Side-chain substitutions in a minibinder against a DUF6265 domain

The binder covered a stretch of beta sheet, and the loops bordering it, on a DUF6265 domain-containing protein from Sphingomonadaceae. This surface had a hydrophobic middle with charged side chains around the edges. All structures and binding outcomes here came from computation, not from experiment.

Target sequence: MTKLIPALAYGLLLSLSLSGKARAGDLPEWLTGEWIQQRADRWAEEVWTLPRGGTMIGVGRNGRGESQLGWEVLRLVRAADGTLTLHAAPEGGEPTMFALVEQGVRDISFANPDHDYPQRIRYWREGRLLMAETSKMDGTETQSWTYAPAGD

Starting binder, 76 residues: ESEAERQRRLRRRLLEGLQALADRAEREGMSDEEFESRLHKVAGKYVYLSERIQRPPPGESDAEIDADIDRLALLR

Structure prediction before any mutation:
Amino acid sequence: MTKLIPALAYGLLLSLSLSGKARAGDLPEWLTGEWIQQRADRWAEEVWTLPRGGTMIGVGRNGRGESQLGWEVLRLVRAADGTLTLHAAPEGGEPTMFALVEQGVRDISFANPDHDYPQRIRYWREGRLLMAETSKMDGTETQSWTYAPAGD
Amino acid sequence: ESEAERQRRLRRRLLEGLQALADRAEREGMSDEEFESRLHKVAGKYVYLSERIQRPPPGESDAEIDADIDRLALLR
């Protein structure tokens, strides 16, 4: 049977409502750690804290060879009403906010349709790996990362 | 110690510092403004130290950068 990835656009509402989805959202402890991707001369790293006080803090850095190309500060924030928001601040600037749109057991997605790019941000686990993906709302312009645990 | 090993130590210290900040914010009920300020201070220092590891100033001792790396875990 073909896994219809399109389920999101199409049956998004229904298949998204499987047991793994949490609208109000728990902070995703499976994101915690030190994560590294190296592909040829391109590298990326992210560090995420354990949940504390309704927040998780992340910091990312990426580059090519000996050149840093970018960095960002990230926060996952759970409001008093339980809603979950991802804050992304490139190079410590003003953050852009992305609202939780889908959550499974080890899979979480956020969106901001009003942002230029990215408009969607997704993290999920595949075994020991941390996967990350950004895209437009319609799935175009997808970029992806495959992170390994730094402490292996 | 290789550059990769020093960067790994730096990442561990960053994680420790960020975790301590989050713990403190929960314990003391830190305002969002103060939290952001402290967060940016820790993250900014991390970026600075990461670049310093890649391109150390001439004459800088290992002890100097190691002390700054270890101090990162104490910012909060």

The binder began with two helices against the sheet. The first ran from target E45 across V47 and T49 to R52, while the second covered target I57, V59, R61, W71, V73 and R75. A script chose the substitutions, and each candidate was built on and compared with the incumbent, the best design up to that point.

1. With R8K, L18V and E36L, the complex was predicted to be much more loosely bound. Binder L18 had rested on target T49 and I57, binder E36 had formed a salt bridge with target R75, and binder R8 had only grazed the surface. The candidate could not be placed reliably. Shortening a central side chain while removing a charge pair may have been too much, but their effects could not be separated.

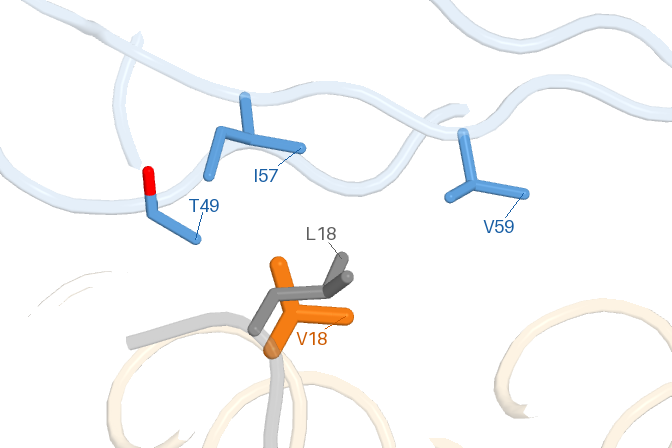
Binder L18V beside target T49, I57 and V59, with the old side chain gray, the new one orange and target residues blue. Dashes in these pictures mark polar contacts in a single prediction; the description keeps to bonds found in a majority of the models.

2. In the R12K, L18I and H40Q candidate, the binder's predicted hold was weaker. Binder I18 kept leucine's partners, and K12 stayed marginal. Binder Q40 traded target G92 for W71, V73 and a hydrogen bond to the A89 backbone. Elsewhere, binder R11 lost its salt bridge to target E45, and binder Q19 its hydrogen bond to the target L50 backbone, which may have outweighed the gains.

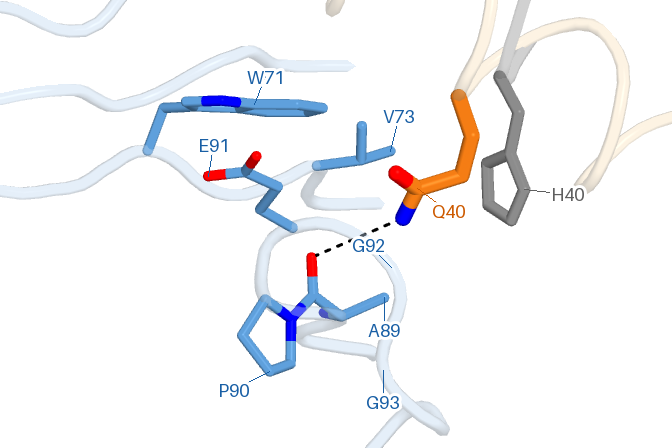
Binder H40Q with target W71, V73, A89 and G92.

3. Following L18V, F35V and E51R, predicted binding was reduced. Binder V18 still reached target T49 and I57, but V35 only brushed target I57 and R75, where the phenylalanine ring had lain snugly. Position 51 remained peripheral. Binder L21 and A22 picked up target I57, while binder Y46 lost target V59. Smaller side chains probably covered the hydrophobic middle less well.

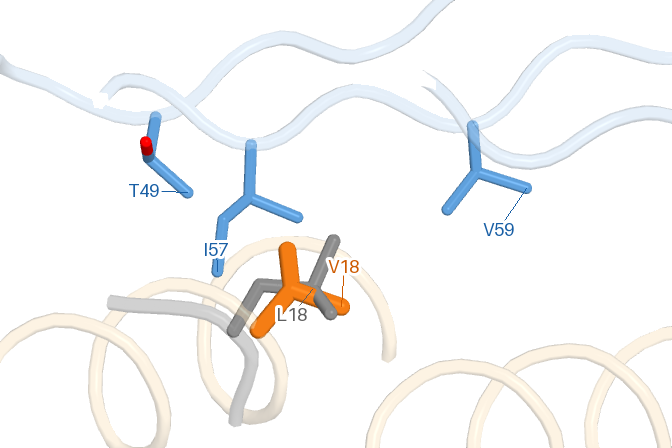
Binder L18V with target T49, I57 and V59.

4. Relative to the incumbent, L18W, D32Y and Y46E strongly disfavored complex formation in the model. No dependable arrangement emerged. Binder Y46 had covered target V59 and R61 and hydrogen-bonded to E45 and R61, so a glutamate there may have removed cover and put an acid near target E45. Tryptophan might also have crowded position 18, whereas binder D32 had contributed little contact.

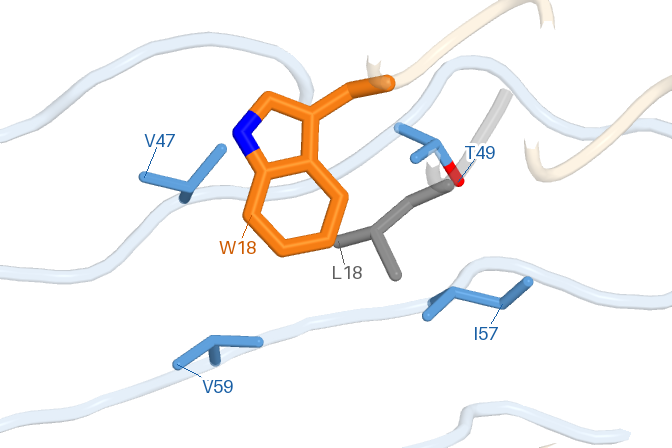
Binder L18W with target V47, T49, I57 and V59.

5. L14Y, F35S and E51M were expected to weaken binding greatly. Binder L14 had sat on target V47 and V59, and binder F35 on target I57 and R75, with E51 at the fringe. The candidate's position was too uncertain to read new contacts. Disturbing hydrophobic contacts on both helices at once was a plausible cause.

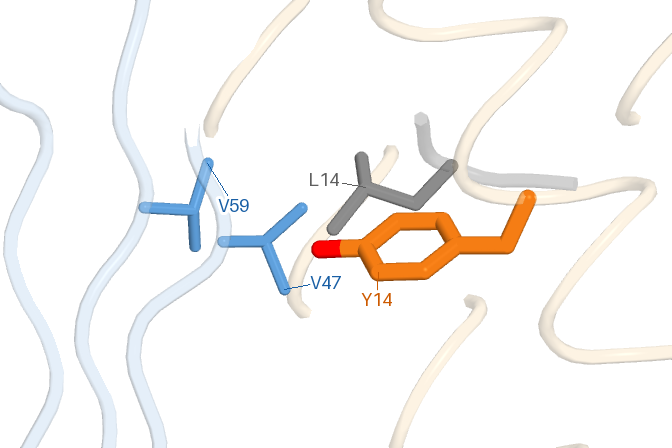
Binder L14Y with target V47 and V59.

6. For L39F, predicted affinity was far lower than the incumbent's. Binder L39 had nestled among target I57, V73 and R75, and this substitution alone left the model without a credible complex. Since phenylalanine is also hydrophobic, I inferred that the site depended on leucine's size and shape.

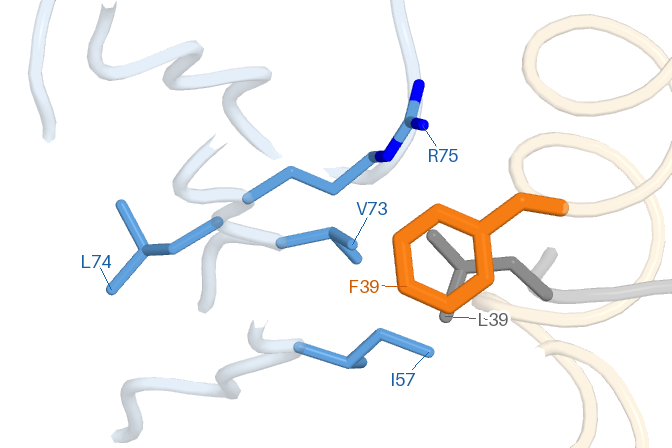
Binder L39F with target I57, V73 and R75.

7. With L14W, A22L and H40Q, the modelled complex seemed much more loosely bound. Binder W14 and Q40 kept their predecessors' partners, and L22 extended from target R52 to T55 and I57. However, binder Q19 lost target L50, including the backbone hydrogen bond, and binder E26 lost target G53. The added bulk may have displaced the first helix from that loop.

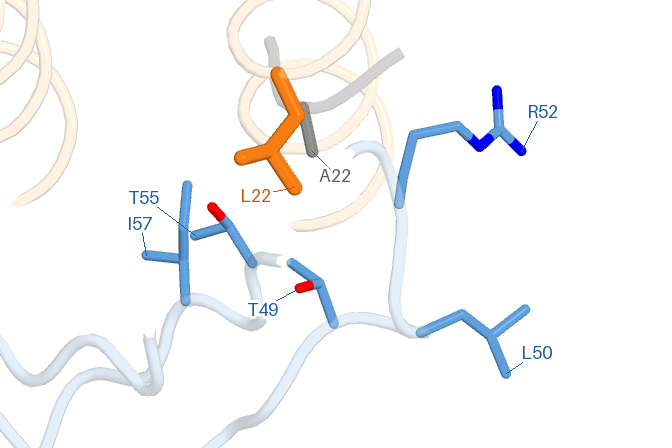
Binder A22L with target T49, L50, R52, T55 and I57.

8. In the L18T candidate, the predicted hold on the target was far weaker. Threonine kept target I57 but no longer reached T49, and neighboring binder Q19 lost its close fit against target L50. This single substitution suggested that a short, polar side chain was a poor replacement for leucine over the sheet.

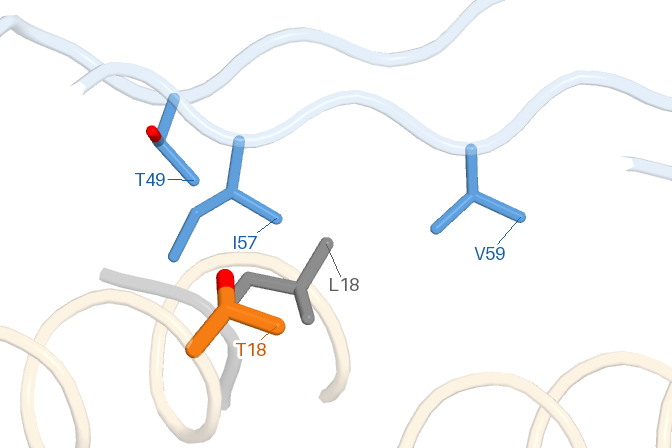
Binder L18T with target T49, I57 and V59.

9. Following L15W, F35R and V47H, predicted binding was sharply reduced. Binder L15 had contacted target E34, V47 and T49, and the binder's own V47 had leaned on target W71. No trustworthy complex was found. Arginine at position 35 would have put a positive charge near target R75, although either new ring could also have contributed.

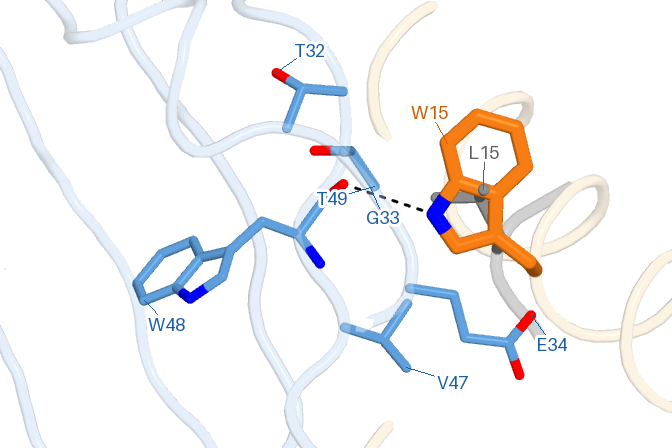
Binder L15W with target E34, V47, W48 and T49.

10. Relative to the incumbent, L15R was predicted to favor complex formation. Arginine kept leucine's contacts with target E34, V47 and T49, added G33 and W48, and formed a salt bridge with E34. Binder L18 also gained target V59. The long aliphatic stem apparently did leucine's job while the charged tip paired with the acid. This candidate became the incumbent, carrying R15 forward.

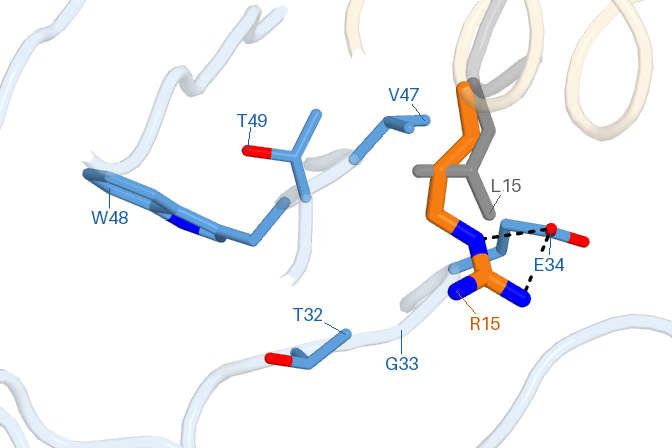
Binder L15R with target G33, E34, V47, W48 and T49.

11. R11Y, Q19M and D23W were expected to weaken binding severely. Binder R11 and D23 had formed salt bridges with target E45 and R52, respectively, and binder Q19 had hydrogen-bonded to the target L50 backbone. The replacements offered neither the charges nor the amide, which probably explained why the model could not settle on a placement.

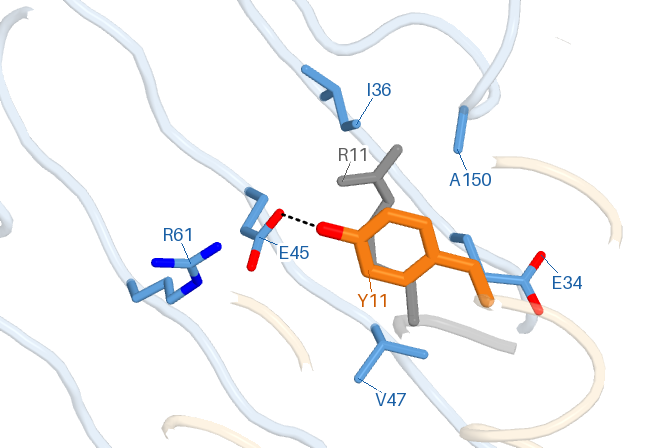
Binder R11Y with target E34, I36, E45, V47 and R61.

12. For H40F, S50G and Q54P, predicted affinity was lower. Binder F40 added target A89 to histidine's contacts with V73 and G92. Binder G50 kept only a backbone hydrogen bond to target R61, and P54 lost glutamine's faint contacts. The binder shifted, bringing its R11 near the like-charged target R61. Glycine and proline may have unsettled the end of the second helix.

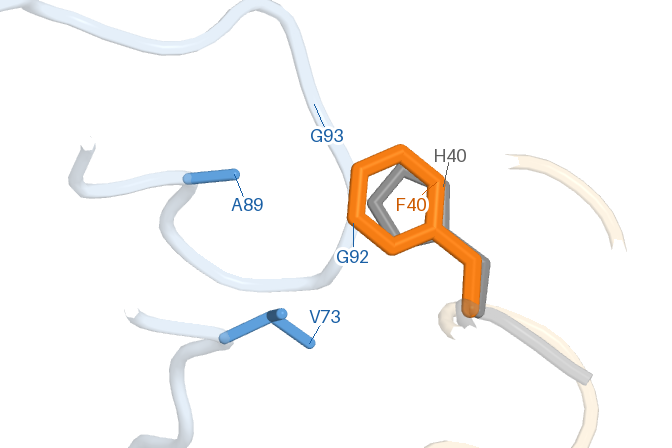
Binder H40F with target V73, A89 and G92.

13. With V47Q, the complex was predicted to be more loosely bound. Binder Q47 lay against target W71 just as valine had, and it made no new hydrogen bond. An amide without a partner may have been a liability, but the unchanged contacts offered no clear explanation.

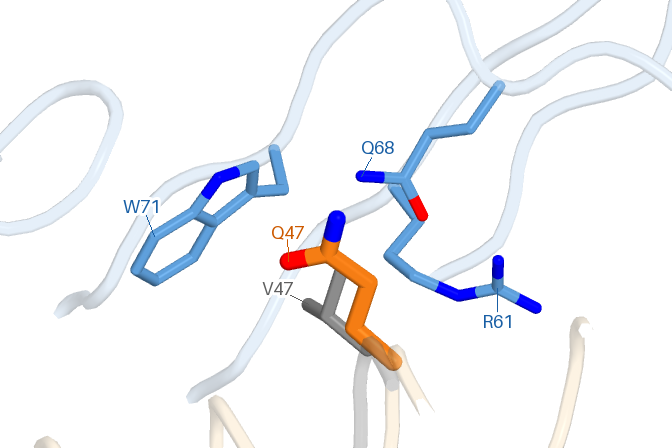
Binder V47Q with target R61, Q68 and W71.

14. In the R38V, H40L and V47Q candidate, the predicted hold was stronger. This time binder Q47 reached target R61 as well as W71 and hydrogen-bonded to Q68, while binder S50 gained a hydrogen bond to target E45. Binder L40 kept target G92 but not V73, and position 38 had no lasting target contact before or after. Binder R15 lost target T49, L18 lost target V59, and R11 came near target R61. Because V47Q alone had fared worse, the gain seemed to require one or both companions, perhaps through a subtle repositioning of the helix. All three were carried into the new incumbent.

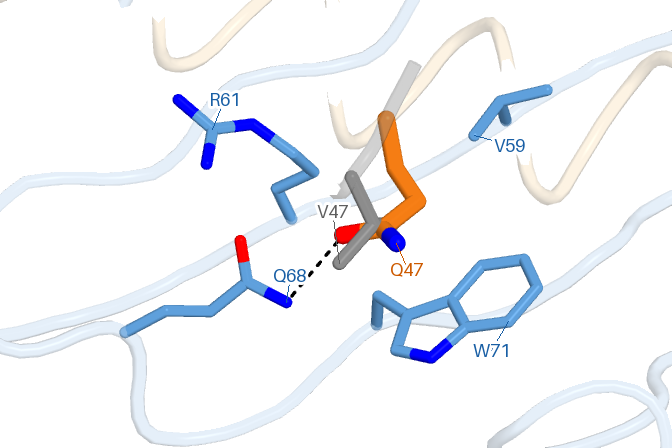
Binder V47Q with target V59, R61, Q68 and W71.

15. Following D23W, L39V and E51D, predicted binding was reduced. Binder W23 touched target R52 but could not reproduce the salt bridge, and V39 kept target I57 and V73 but fell short of R75. Binder D51 lost the salt bridge that E51 made with target R61 in the incumbent. New contacts from binder L14 to target V47 and V59 apparently did not compensate.

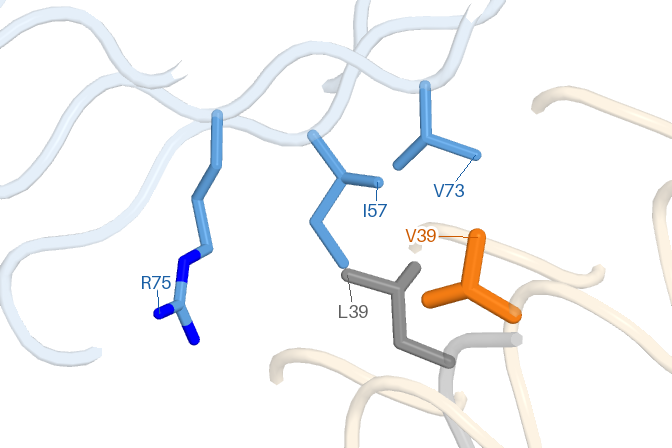
Binder L39V with target I57, V73 and R75.

16. Relative to the incumbent, R11A, L18I and L39K strongly disfavored the modelled complex. No reliable placement remained. Alanine removed binder R11's means of pairing with target E45, isoleucine reshaped the contact over target T49 and I57, and lysine put a charge where leucine had met target I57, V73 and R75. Any of these could have contributed.

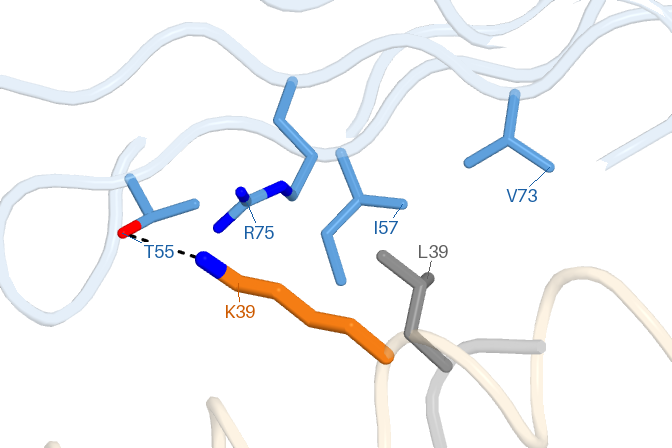
Binder L39K with target T55, I57, V73 and R75.

17. S50E was expected to weaken binding drastically. Binder S50 had fitted against target R61 and hydrogen-bonded to target E45, and the candidate yielded no convincing complex. Despite the nearby arginine, glutamate was probably too large here, or too close to the negative charge of target E45.

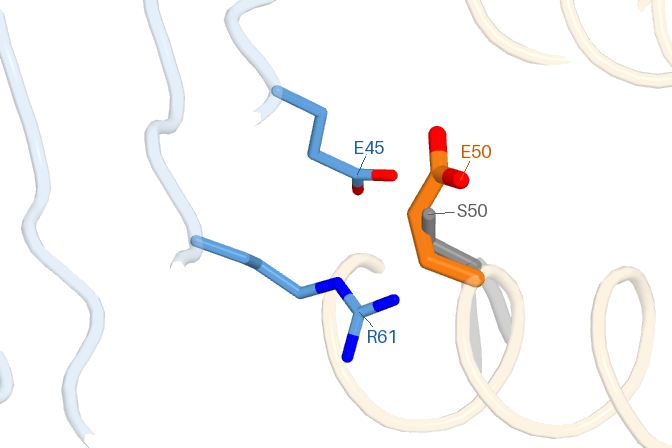
Binder S50E, laid onto the earlier design's pose, with target E45 and R61.

18. For E51D, predicted affinity was similar to the incumbent's. Aspartate preserved the salt bridge to target R61, so either acid could apparently serve in this setting. Binder R11 was no longer close to target R61, while binder F35 and A43 lost target T55 and V73, respectively. The substitution was not carried forward.

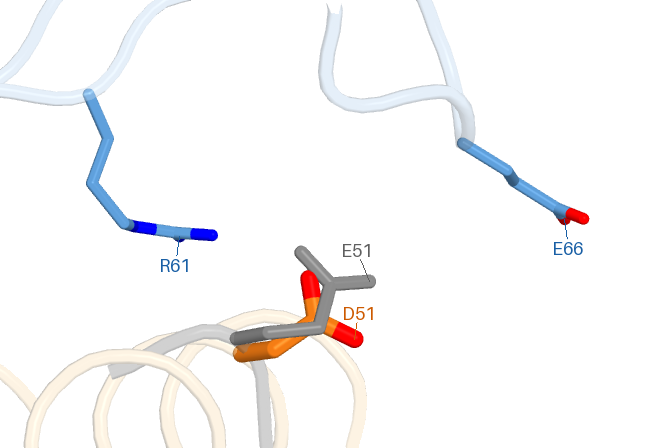
Binder E51D with target R61 and E66.

19. With E26L, the modelled complex seemed about as tightly bound. Leucine kept target G53 but lost R52, and binder R11 was again clear of target R61. Binder D23 still supplied the salt bridge to target R52, which may have made the glutamate dispensable. The incumbent stayed.

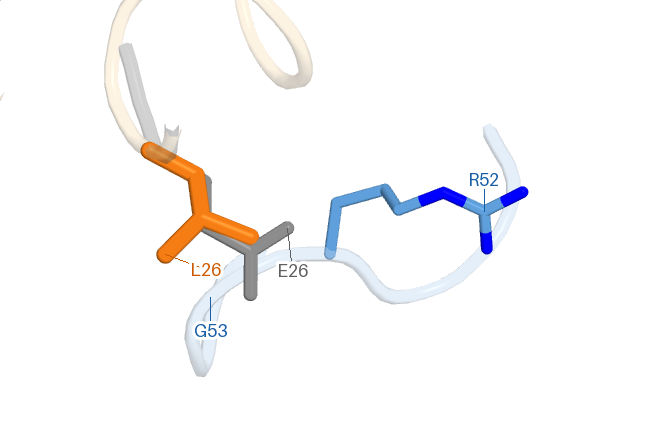
Binder E26L with target R52 and G53.

The best design overall was candidate 14, carrying L15R, R38V, H40L and V47Q. It was predicted to bind far better than the starting design, with a confidently modelled interface.

Final binder: ESEAERQRRLRRRLREGLQALADRAEREGMSDEEFESVLLKVAGKYQYLSERIQRPPPGESDAEIDADIDRLALLR

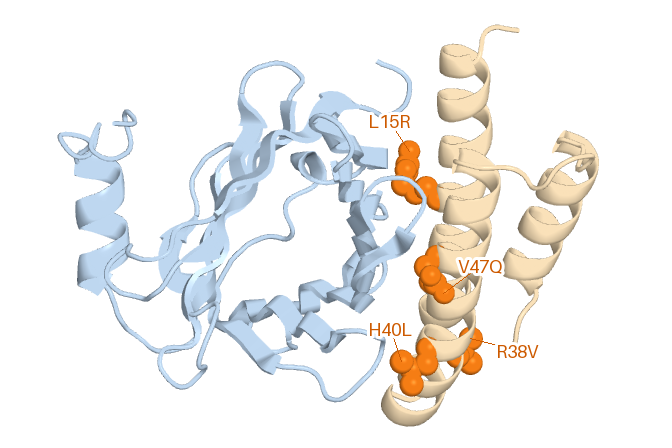
The whole final complex, with the target pale blue, the binder pale orange and the side chains that differ from the start as orange spheres.

Over the middle of this target, the predictions favored well-fitted hydrophobic side chains: binder L18 on target T49 and I57, L39 among target I57, V73 and R75, F35 beside it, and Y46 over target V47 and V59. The evidence was most direct for the two leucines, where a lone change to threonine at 18 or phenylalanine at 39 brought a large predicted loss.

Around the edges, they favored complementary polar groups. Arginine at binder position 15, paired with target E34, was the only substitution that improved predicted binding by itself. The best design also paired binder R11 with target E45, and binder D23, E36 and E51 with target R52, R75 and R61, respectively, while binder Q19 bonded to the target L50 backbone. Binder position 50 suited a small serine, and Q47 was favored only alongside V38 and L40.

The predictions argued against reshaping the central leucines or placing glutamate at binder position 50. Less directly, since those substitutions came in groups, they discouraged large aromatics along the first helix and the removal of edge salt bridges. Leucine at binder position 26 and aspartate at 51 were each tolerated, with no predicted gain.